# Nanobody design against a GntR family transcriptional regulator

Target, a GntR family transcriptional regulator: MSEALRPMTRPRLYEQVVERLRQYAAESGLGAGDRLPPERELAQRLGVSRASVKQAIVVLEVQGLVEVRHGGGTYLVRDTLDAAEPVERLVERRRRLPDVLEAREAMETKLAELAARRRTDADLDALDAALAHMAAEVADGGPGVEGDRRFHAAVTAAAHSALLAEFMRSIAEQIGESRNESLRQPGRPKRSLAQHRRILEAIRDGNPRSAATAMRRHLRTVAEVRLLTWTPDDEDGEGRPGPDGRDGPDGRDGVTPGNAPVG

Starting nanobody, numbered sequentially along its chain: EVQLVESGGGLVQPGGSLRLSCTTSTSLDDFDTMGWYRQAPGKQRELVASIDFFDETNYADSMKGRFTISRDNARNTVFLEMNNLTTEDTAVYYCNAKELGRGGLITDYWGQGTQVTVSS

This is the structural model for those sequences.
């Protein structure tokens, strides 16, 4: 009935772990480059599951506050674990991201198909220039965000479809969010650059089916982000027995190296 | 519709080499991942090597450095180069292709297998 009389909610367990880690870092004077205790130790000391600690670490990592290094250690990236972005904003990005990626797949796959049919020499020059820009950014150790934006914009331009280009402009901000989420992940800029090269070669060859396929598969790898492994609506502390160990048919983790058939 | 035909198996002495081929009835670009699996008598089928649409490869730890997967789109063929073979490599080798559909549905296609026997 009245919202004022709705049950009170408590923060999810991983949110409480995040807050405890913030307090610990502040009390200990931790700054950039300093290491947090190992996840197993954190779970033991806080009296929570390792899964909850992992979710808290994912939140901090997505907020750009820590990094997980080879060997499993978690290190501060900044002099504080205080986020400029509140968790509610992160939850909103997590909710929007699947819809954005679905729209990108539908539209950009078609744009790549059209680009292969309609590209001009000037379009190919623009695509080559965008690849070169991204290659330079990646060589300097950057995430390649501007080169990525230019490449996808050049594909859109090469499609020569005024209405689809207008639709792409209308969602440019959301596309930018998905771009940033993907490219901040270690190794992703180099992978995206290589995948862009394959898309361009299909467009150059004038092969619409190959261009569409390359773009679709590229965008599916863009969707492989840590933010989507985070489950902000899960109930605290309840180890839900999986319905036979399977997630729903939403396409997350649909292809894994461990999915080899067993005879 | 989709057919995978393996060839190149046979009998080889320890230390020898073989090249397996898997020819598909459709373009290799129809698949997200292609790979080779093997099954020795009394054992479970295991991944040997895979290659995705973007030519990124993955190898089982025991095969690294000895086996190489590659693809040739013009011939619709995936290869497995096997070097320094031992008797432990004796198995039926299967070609696999994976197609990721909408909603994350994975469709697997399998060949009939080719026997590799490493014996003195």

All structures and outcomes here were predicted by computation and judged at the binding interface, not measured.

## The three CDR loops and the target's helices

The first mutant combined F31D in CDR1 with G101I in CDR3. Phe31 had made a backbone hydrogen bond to the target's Arg217, while Gly101 had only grazed its Arg220. The mutant was predicted to bind much more weakly than the starting design. It could not be placed reliably on the target, so neither swap could be singled out.

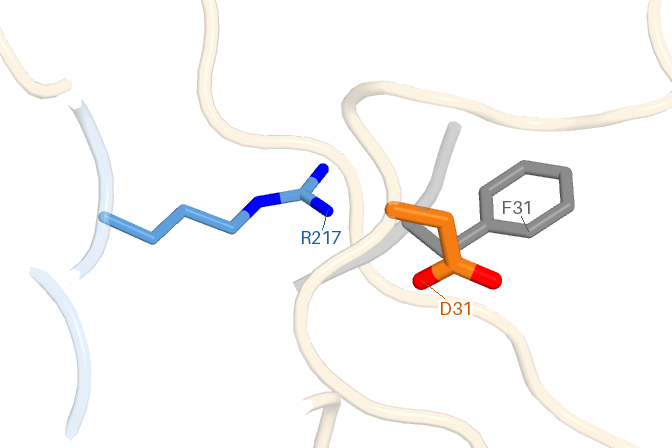
F31D near target Arg217, with the mutant laid onto the earlier pose, the old side chain gray, the new one orange and the target blue. These views use one predicted model apiece and draw its polar contacts as dashes; the description keeps to bonds found in a majority of the models.

Next, F54Y in CDR2 was paired with G104E in CDR3. Phe54 had rested against the target's Gln195, Arg198, Arg217 and His218, whereas Gly104 had no lasting contact. Predicted binding was reduced, and no dependable pose emerged. A hydroxyl at the ring's tip may have been hard to accommodate, though the new glutamate could also have contributed.

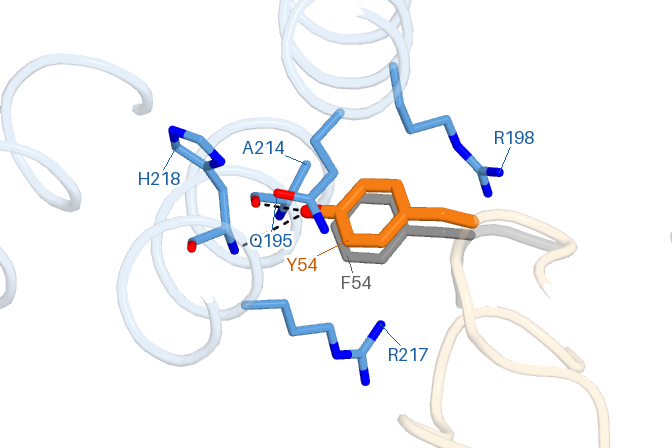
F54Y among target Gln195, Arg198, Ala214, Arg217 and His218.

K98Y and G104Y put tyrosines at two CDR3 positions that had not steadily touched the target. This mutant was predicted to bind more weakly than the starting design. Its placement was uncertain, and the contacts offered no explanation.

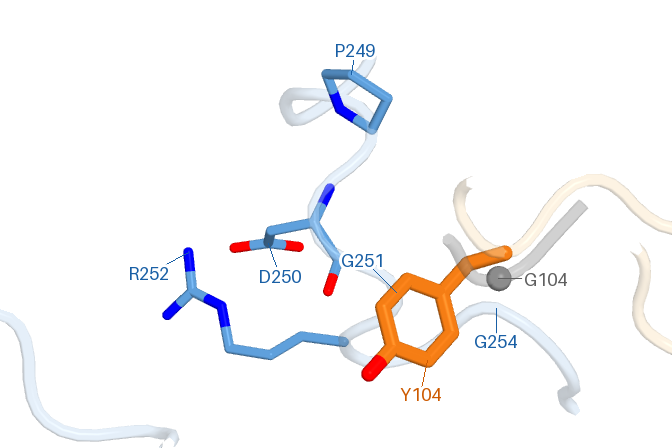
G104Y laid onto the earlier pose, near target Pro249, Asp250 and Arg252.

F53W in CDR2 came with G101F. Phe53 had lain against the target's Thr213, Ala214 and Arg217 and made a backbone hydrogen bond to Arg198, while Gly101 had brushed target Arg220. Predicted binding was reduced, with no well-defined pose. Both swaps added bulk, so crowding at either site was plausible.

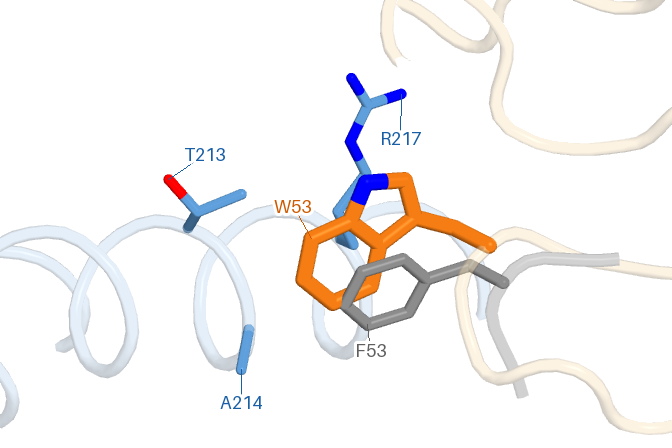
F53W beside target Thr213, Ala214 and Arg217.

L105R and I106T replaced two hydrophobic CDR3 residues, neither in steady contact with the target, with polar ones. Predicted binding was essentially unchanged, and the starting design remained the running best. The pose moved, but the new residues found no lasting partners either, which probably explained the tolerance.

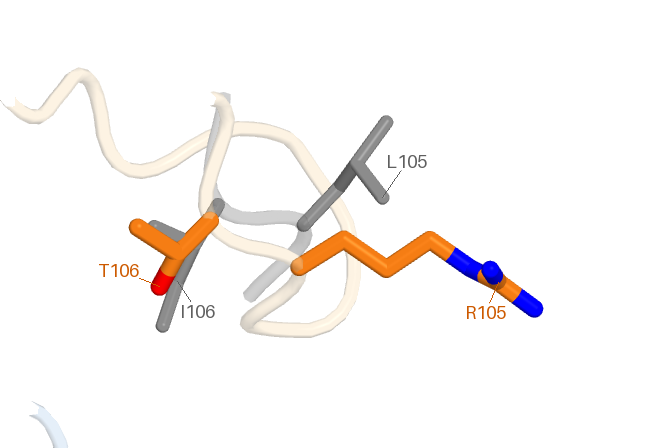
L105R and I106T, with the old binder laid onto the new pose and no target residue close enough to draw.

## CDR2 beside target Thr213, and CDR3 beside target Arg220

F53Y, made alone, added a hydroxyl to the ring that lay against the target's Thr213, Ala214 and Arg217. The mutant was predicted to bind more tightly and became the running best. In a shifted pose, Tyr53 kept that packing and the backbone hydrogen bond to target Arg198. A ring with a polar tip may have suited this partly polar surface, although no new hydrogen bond appeared to account for the gain.

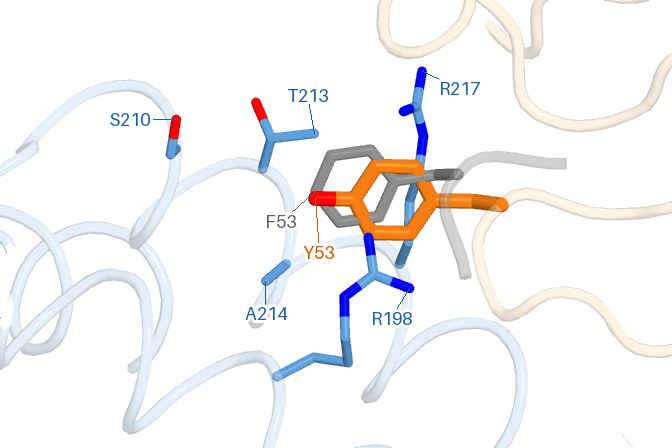
F53Y with target Arg198, Ser210, Thr213, Ala214 and Arg217.

With Tyr53 in place, L100E and G104R introduced opposite charges into CDR3. Leu100 had leaned on the target's Arg220 and made a backbone hydrogen bond to it, while Gly104 had no regular partner. Predicted binding improved, and both swaps were carried forward. The pose shifted, with Glu100 keeping leucine's contacts and adding a salt bridge to Arg220. Arg104 also settled against that target arginine despite their like charges, as the flat ends of arginines sometimes do. Either contact, or both, could have supplied the gain.

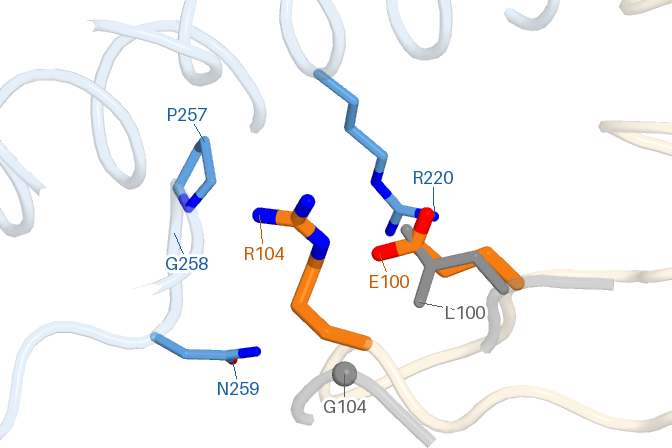
L100E and G104R with target Arg220, Pro257, Gly258 and Asn259.

Y53N and E56L changed two CDR2 residues. In the running best, Tyr53 touched the target's Arg198, Thr213, Ala214 and Arg217, and Glu56 lay against its Arg191. Predicted binding was greatly reduced, and no reliable pose was found. Likely causes were the loss of the ring's broad surface, the removal of an acid beside an arginine, or both.

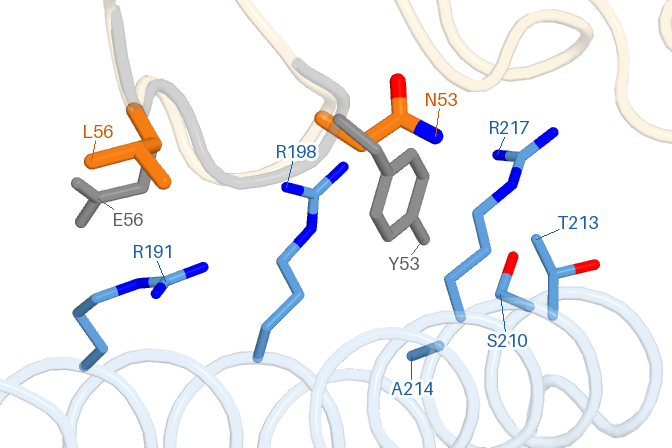
Y53N and E56L laid onto the earlier pose, with target Arg191, Arg198, Thr213, Ala214 and Arg217.

F54T was combined with R104Q. Phe54 had contacted the target's Gln195, Arg198, Arg217 and His218, and Arg104 had contacted its Arg220. This mutant was predicted to bind far more weakly than the running best and could not be positioned with confidence. Threonine was probably too small to cover the same surface, but its effect could not be separated from that of losing Arg104.

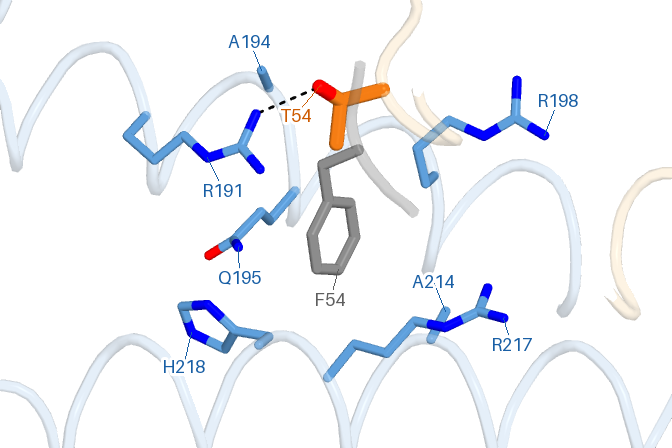
F54T among target residues including Gln195, Arg198, Arg217 and His218.

R104F alone exchanged the positive side chain lying against target Arg220 for a neutral ring. Predicted binding was sharply reduced. Phe104 still touched Arg220 in a shifted pose and the like-charge pairing was gone, so the contacts did not explain the loss. Arginine's reach or polarity may have mattered more than the apparent repulsion.

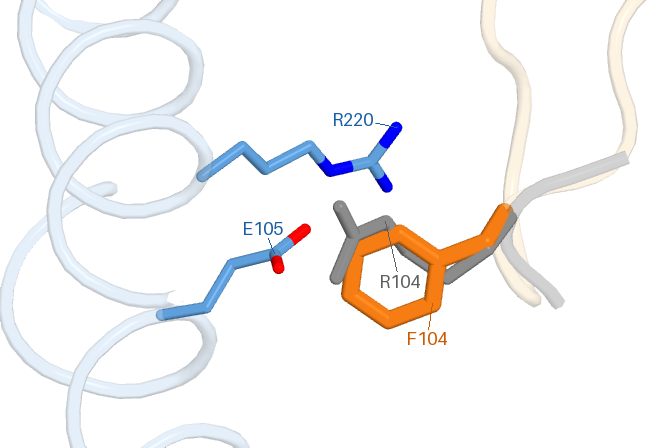
R104F with target Glu105 and Arg220, the old binder laid onto the new pose.

## CDR1 and CDR2 around target Arg217

F31I changed a CDR1 residue that, in the running best, only skimmed the target's Arg217. The mutant was predicted to bind more weakly. Ile31 made the same faint contact, but the pose moved. Glu56 gained a salt bridge to target Arg191, while Asp29 lost its bridge to target Arg198 and Arg104 stopped packing against target Arg220. Phe31 may therefore have helped indirectly, by supporting the shape of the loops.

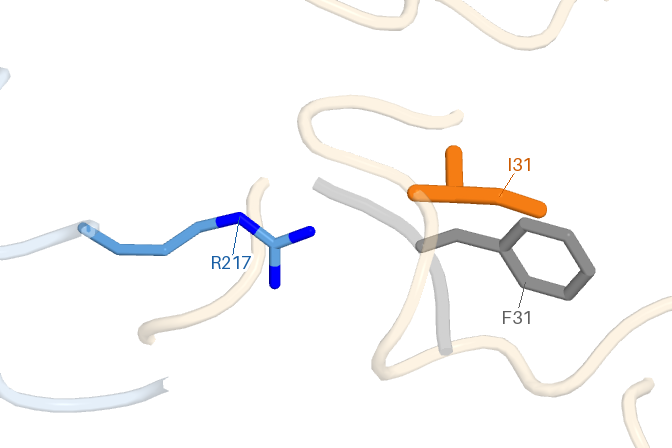
F31I beside target Arg217.

The next mutant joined F31I to F54Y, altering both the ring that skimmed target Arg217 and the ring set among target Gln195, Arg198, Arg217 and His218. Predicted binding fell far below that of the running best, with no trustworthy pose. Because the loss exceeded that from F31I alone, Tyr54 seemed to carry a cost of its own, even though the same hydroxyl had helped at position 53.

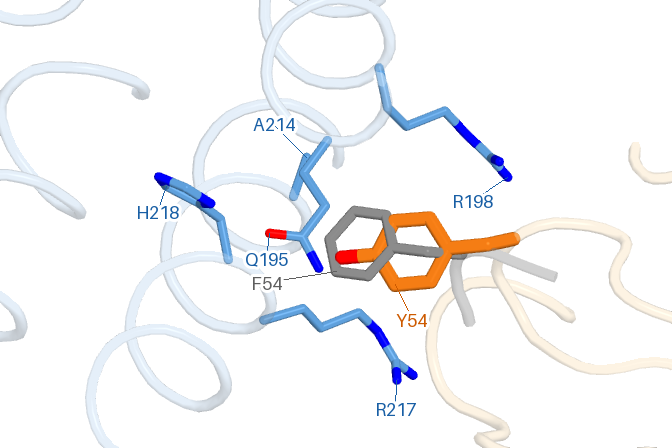
F54Y with target Gln195, Arg198, Ala214, Arg217 and His218.

D29F and E100K replaced two of the binder's acids. Asp29 had formed a salt bridge with target Arg198 and a backbone hydrogen bond to target Arg217, and Glu100 had paired with target Arg220. The mutant was predicted to bind much more weakly, and its pose was unresolved. Removing both salt bridges and placing a lysine by an arginine probably suited this positive surface poorly, though each swap's share was unknown.

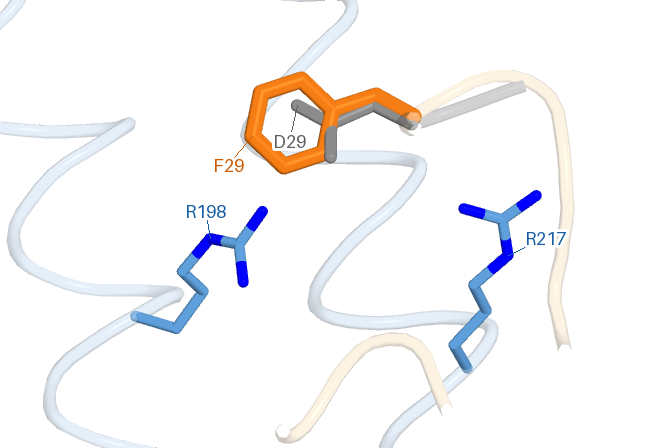
D29F laid onto the earlier pose, with target Arg198 and Arg217.

Y53D alone put an acid in place of the ring that spanned target Arg198, Thr213, Ala214 and Arg217. Predicted binding was greatly reduced, and no convincing pose remained. Despite the nearby arginines, this position appeared to need packing surface more than negative charge, in keeping with the mutant that carried Asn53.

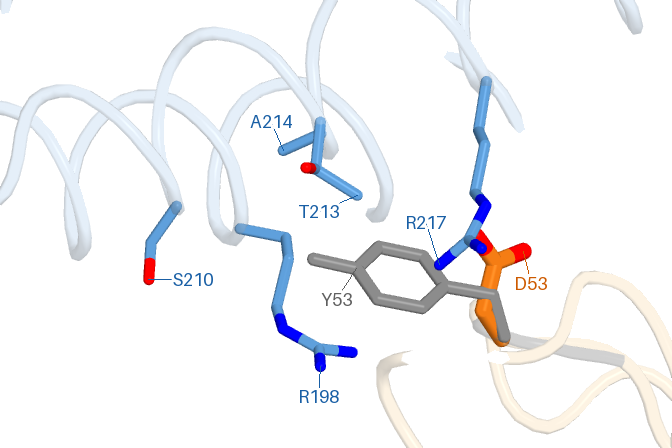
Y53D laid onto the earlier pose, with target Arg198, Ser210, Thr213, Ala214 and Arg217.

## The surface around target His218 and Arg220

F54W was paired with L105E. Phe54 had sat against the target's Gln195, Arg198, Arg217 and His218, while Leu105 had no steady contact. This mutant was predicted to bind more tightly and became the running best, with both swaps retained. Trp54 kept the old contacts and also reached target Ala214, whereas Glu105 found no lasting partner.

As the pose shifted, Glu56 gained a salt bridge to target Arg191 and Arg102 a backbone hydrogen bond to target Arg220. Asp29 lost its bridge to target Arg198, and Asp32 its packing against target Arg217. The larger ring plausibly filled the site better, but extra negative charge near a positive surface could also have helped.

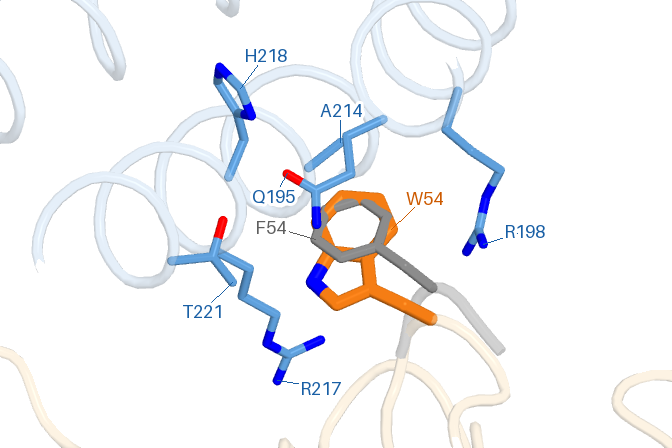
F54W with target Gln195, Arg198, Ala214, Arg217, His218 and Thr221.

W54F and E100T changed the ring that reached target Ala214 and the acid that paired with target Arg220. Predicted binding was reduced relative to the running best. Phe54 no longer reached Ala214, and Thr100 hardly met Arg220. In the altered pose, Asp29 regained its bridge to target Arg198, but Arg102 lost its hydrogen bond to target Arg220 and Arg104 its packing there. The result fitted roles for both Trp54 and Glu100 without isolating either.

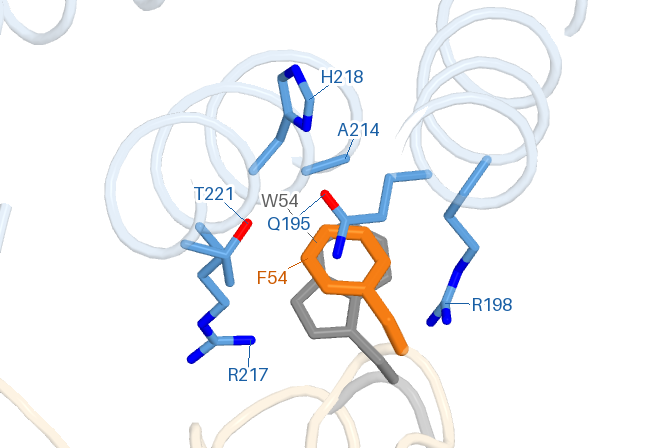
W54F with target Gln195, Arg198, Ala214, Arg217, His218 and Thr221.

## The interface as a whole

The best design overall carried F53Y, F54W, L100E, G104R and L105E. It was predicted to bind much more tightly than the starting nanobody, with moderate confidence in the modelled interface.

Final sequence: EVQLVESGGGLVQPGGSLRLSCTTSTSLDDFDTMGWYRQAPGKQRELVASIDYWDETNYADSMKGRFTISRDNARNTVFLEMNNLTTEDTAVYYCNAKEEGRGREITDYWGQGTQVTVSS

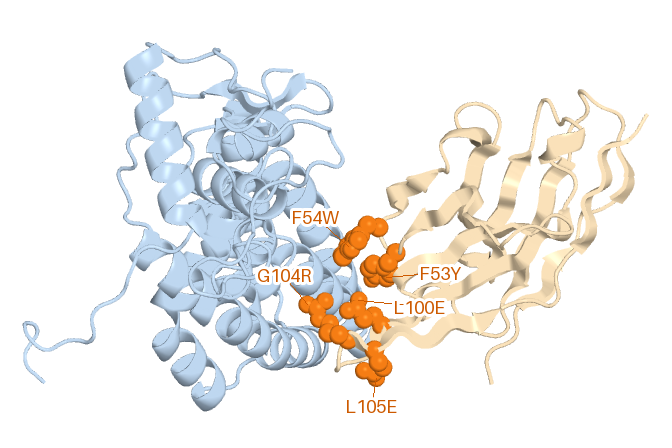
The final complex, with the target pale blue, the binder pale orange and the side chains that differ from the start as orange spheres.

On this arginine-rich helical surface, the predictions favored two aromatic CDR2 residues with acids around them. Tyrosine did best at binder position 53, against target Arg198, Thr213, Ala214 and Arg217. At position 54, the best design had tryptophan, spanning target Gln195, Arg198, Ala214, Arg217 and His218. The binder's Asp32, Glu56 and Glu100 formed salt bridges with target Arg217, Arg191 and Arg220, respectively. Backbone hydrogen bonds tied Asp29 and Asp30 to target Arg217, and Gly101 and Arg102 to target Arg220.

The predictions also favored keeping the binder's Phe31 and Arg104, although their contacts looked unpromising, while position 105 tolerated either charge. Single swaps argued against Asp53, Ile31 and Phe104. Paired swaps argued, less directly, against asparagine or tryptophan at 53, tyrosine or threonine at 54, bulky residues at 101, and removing the acids that faced the target's arginines.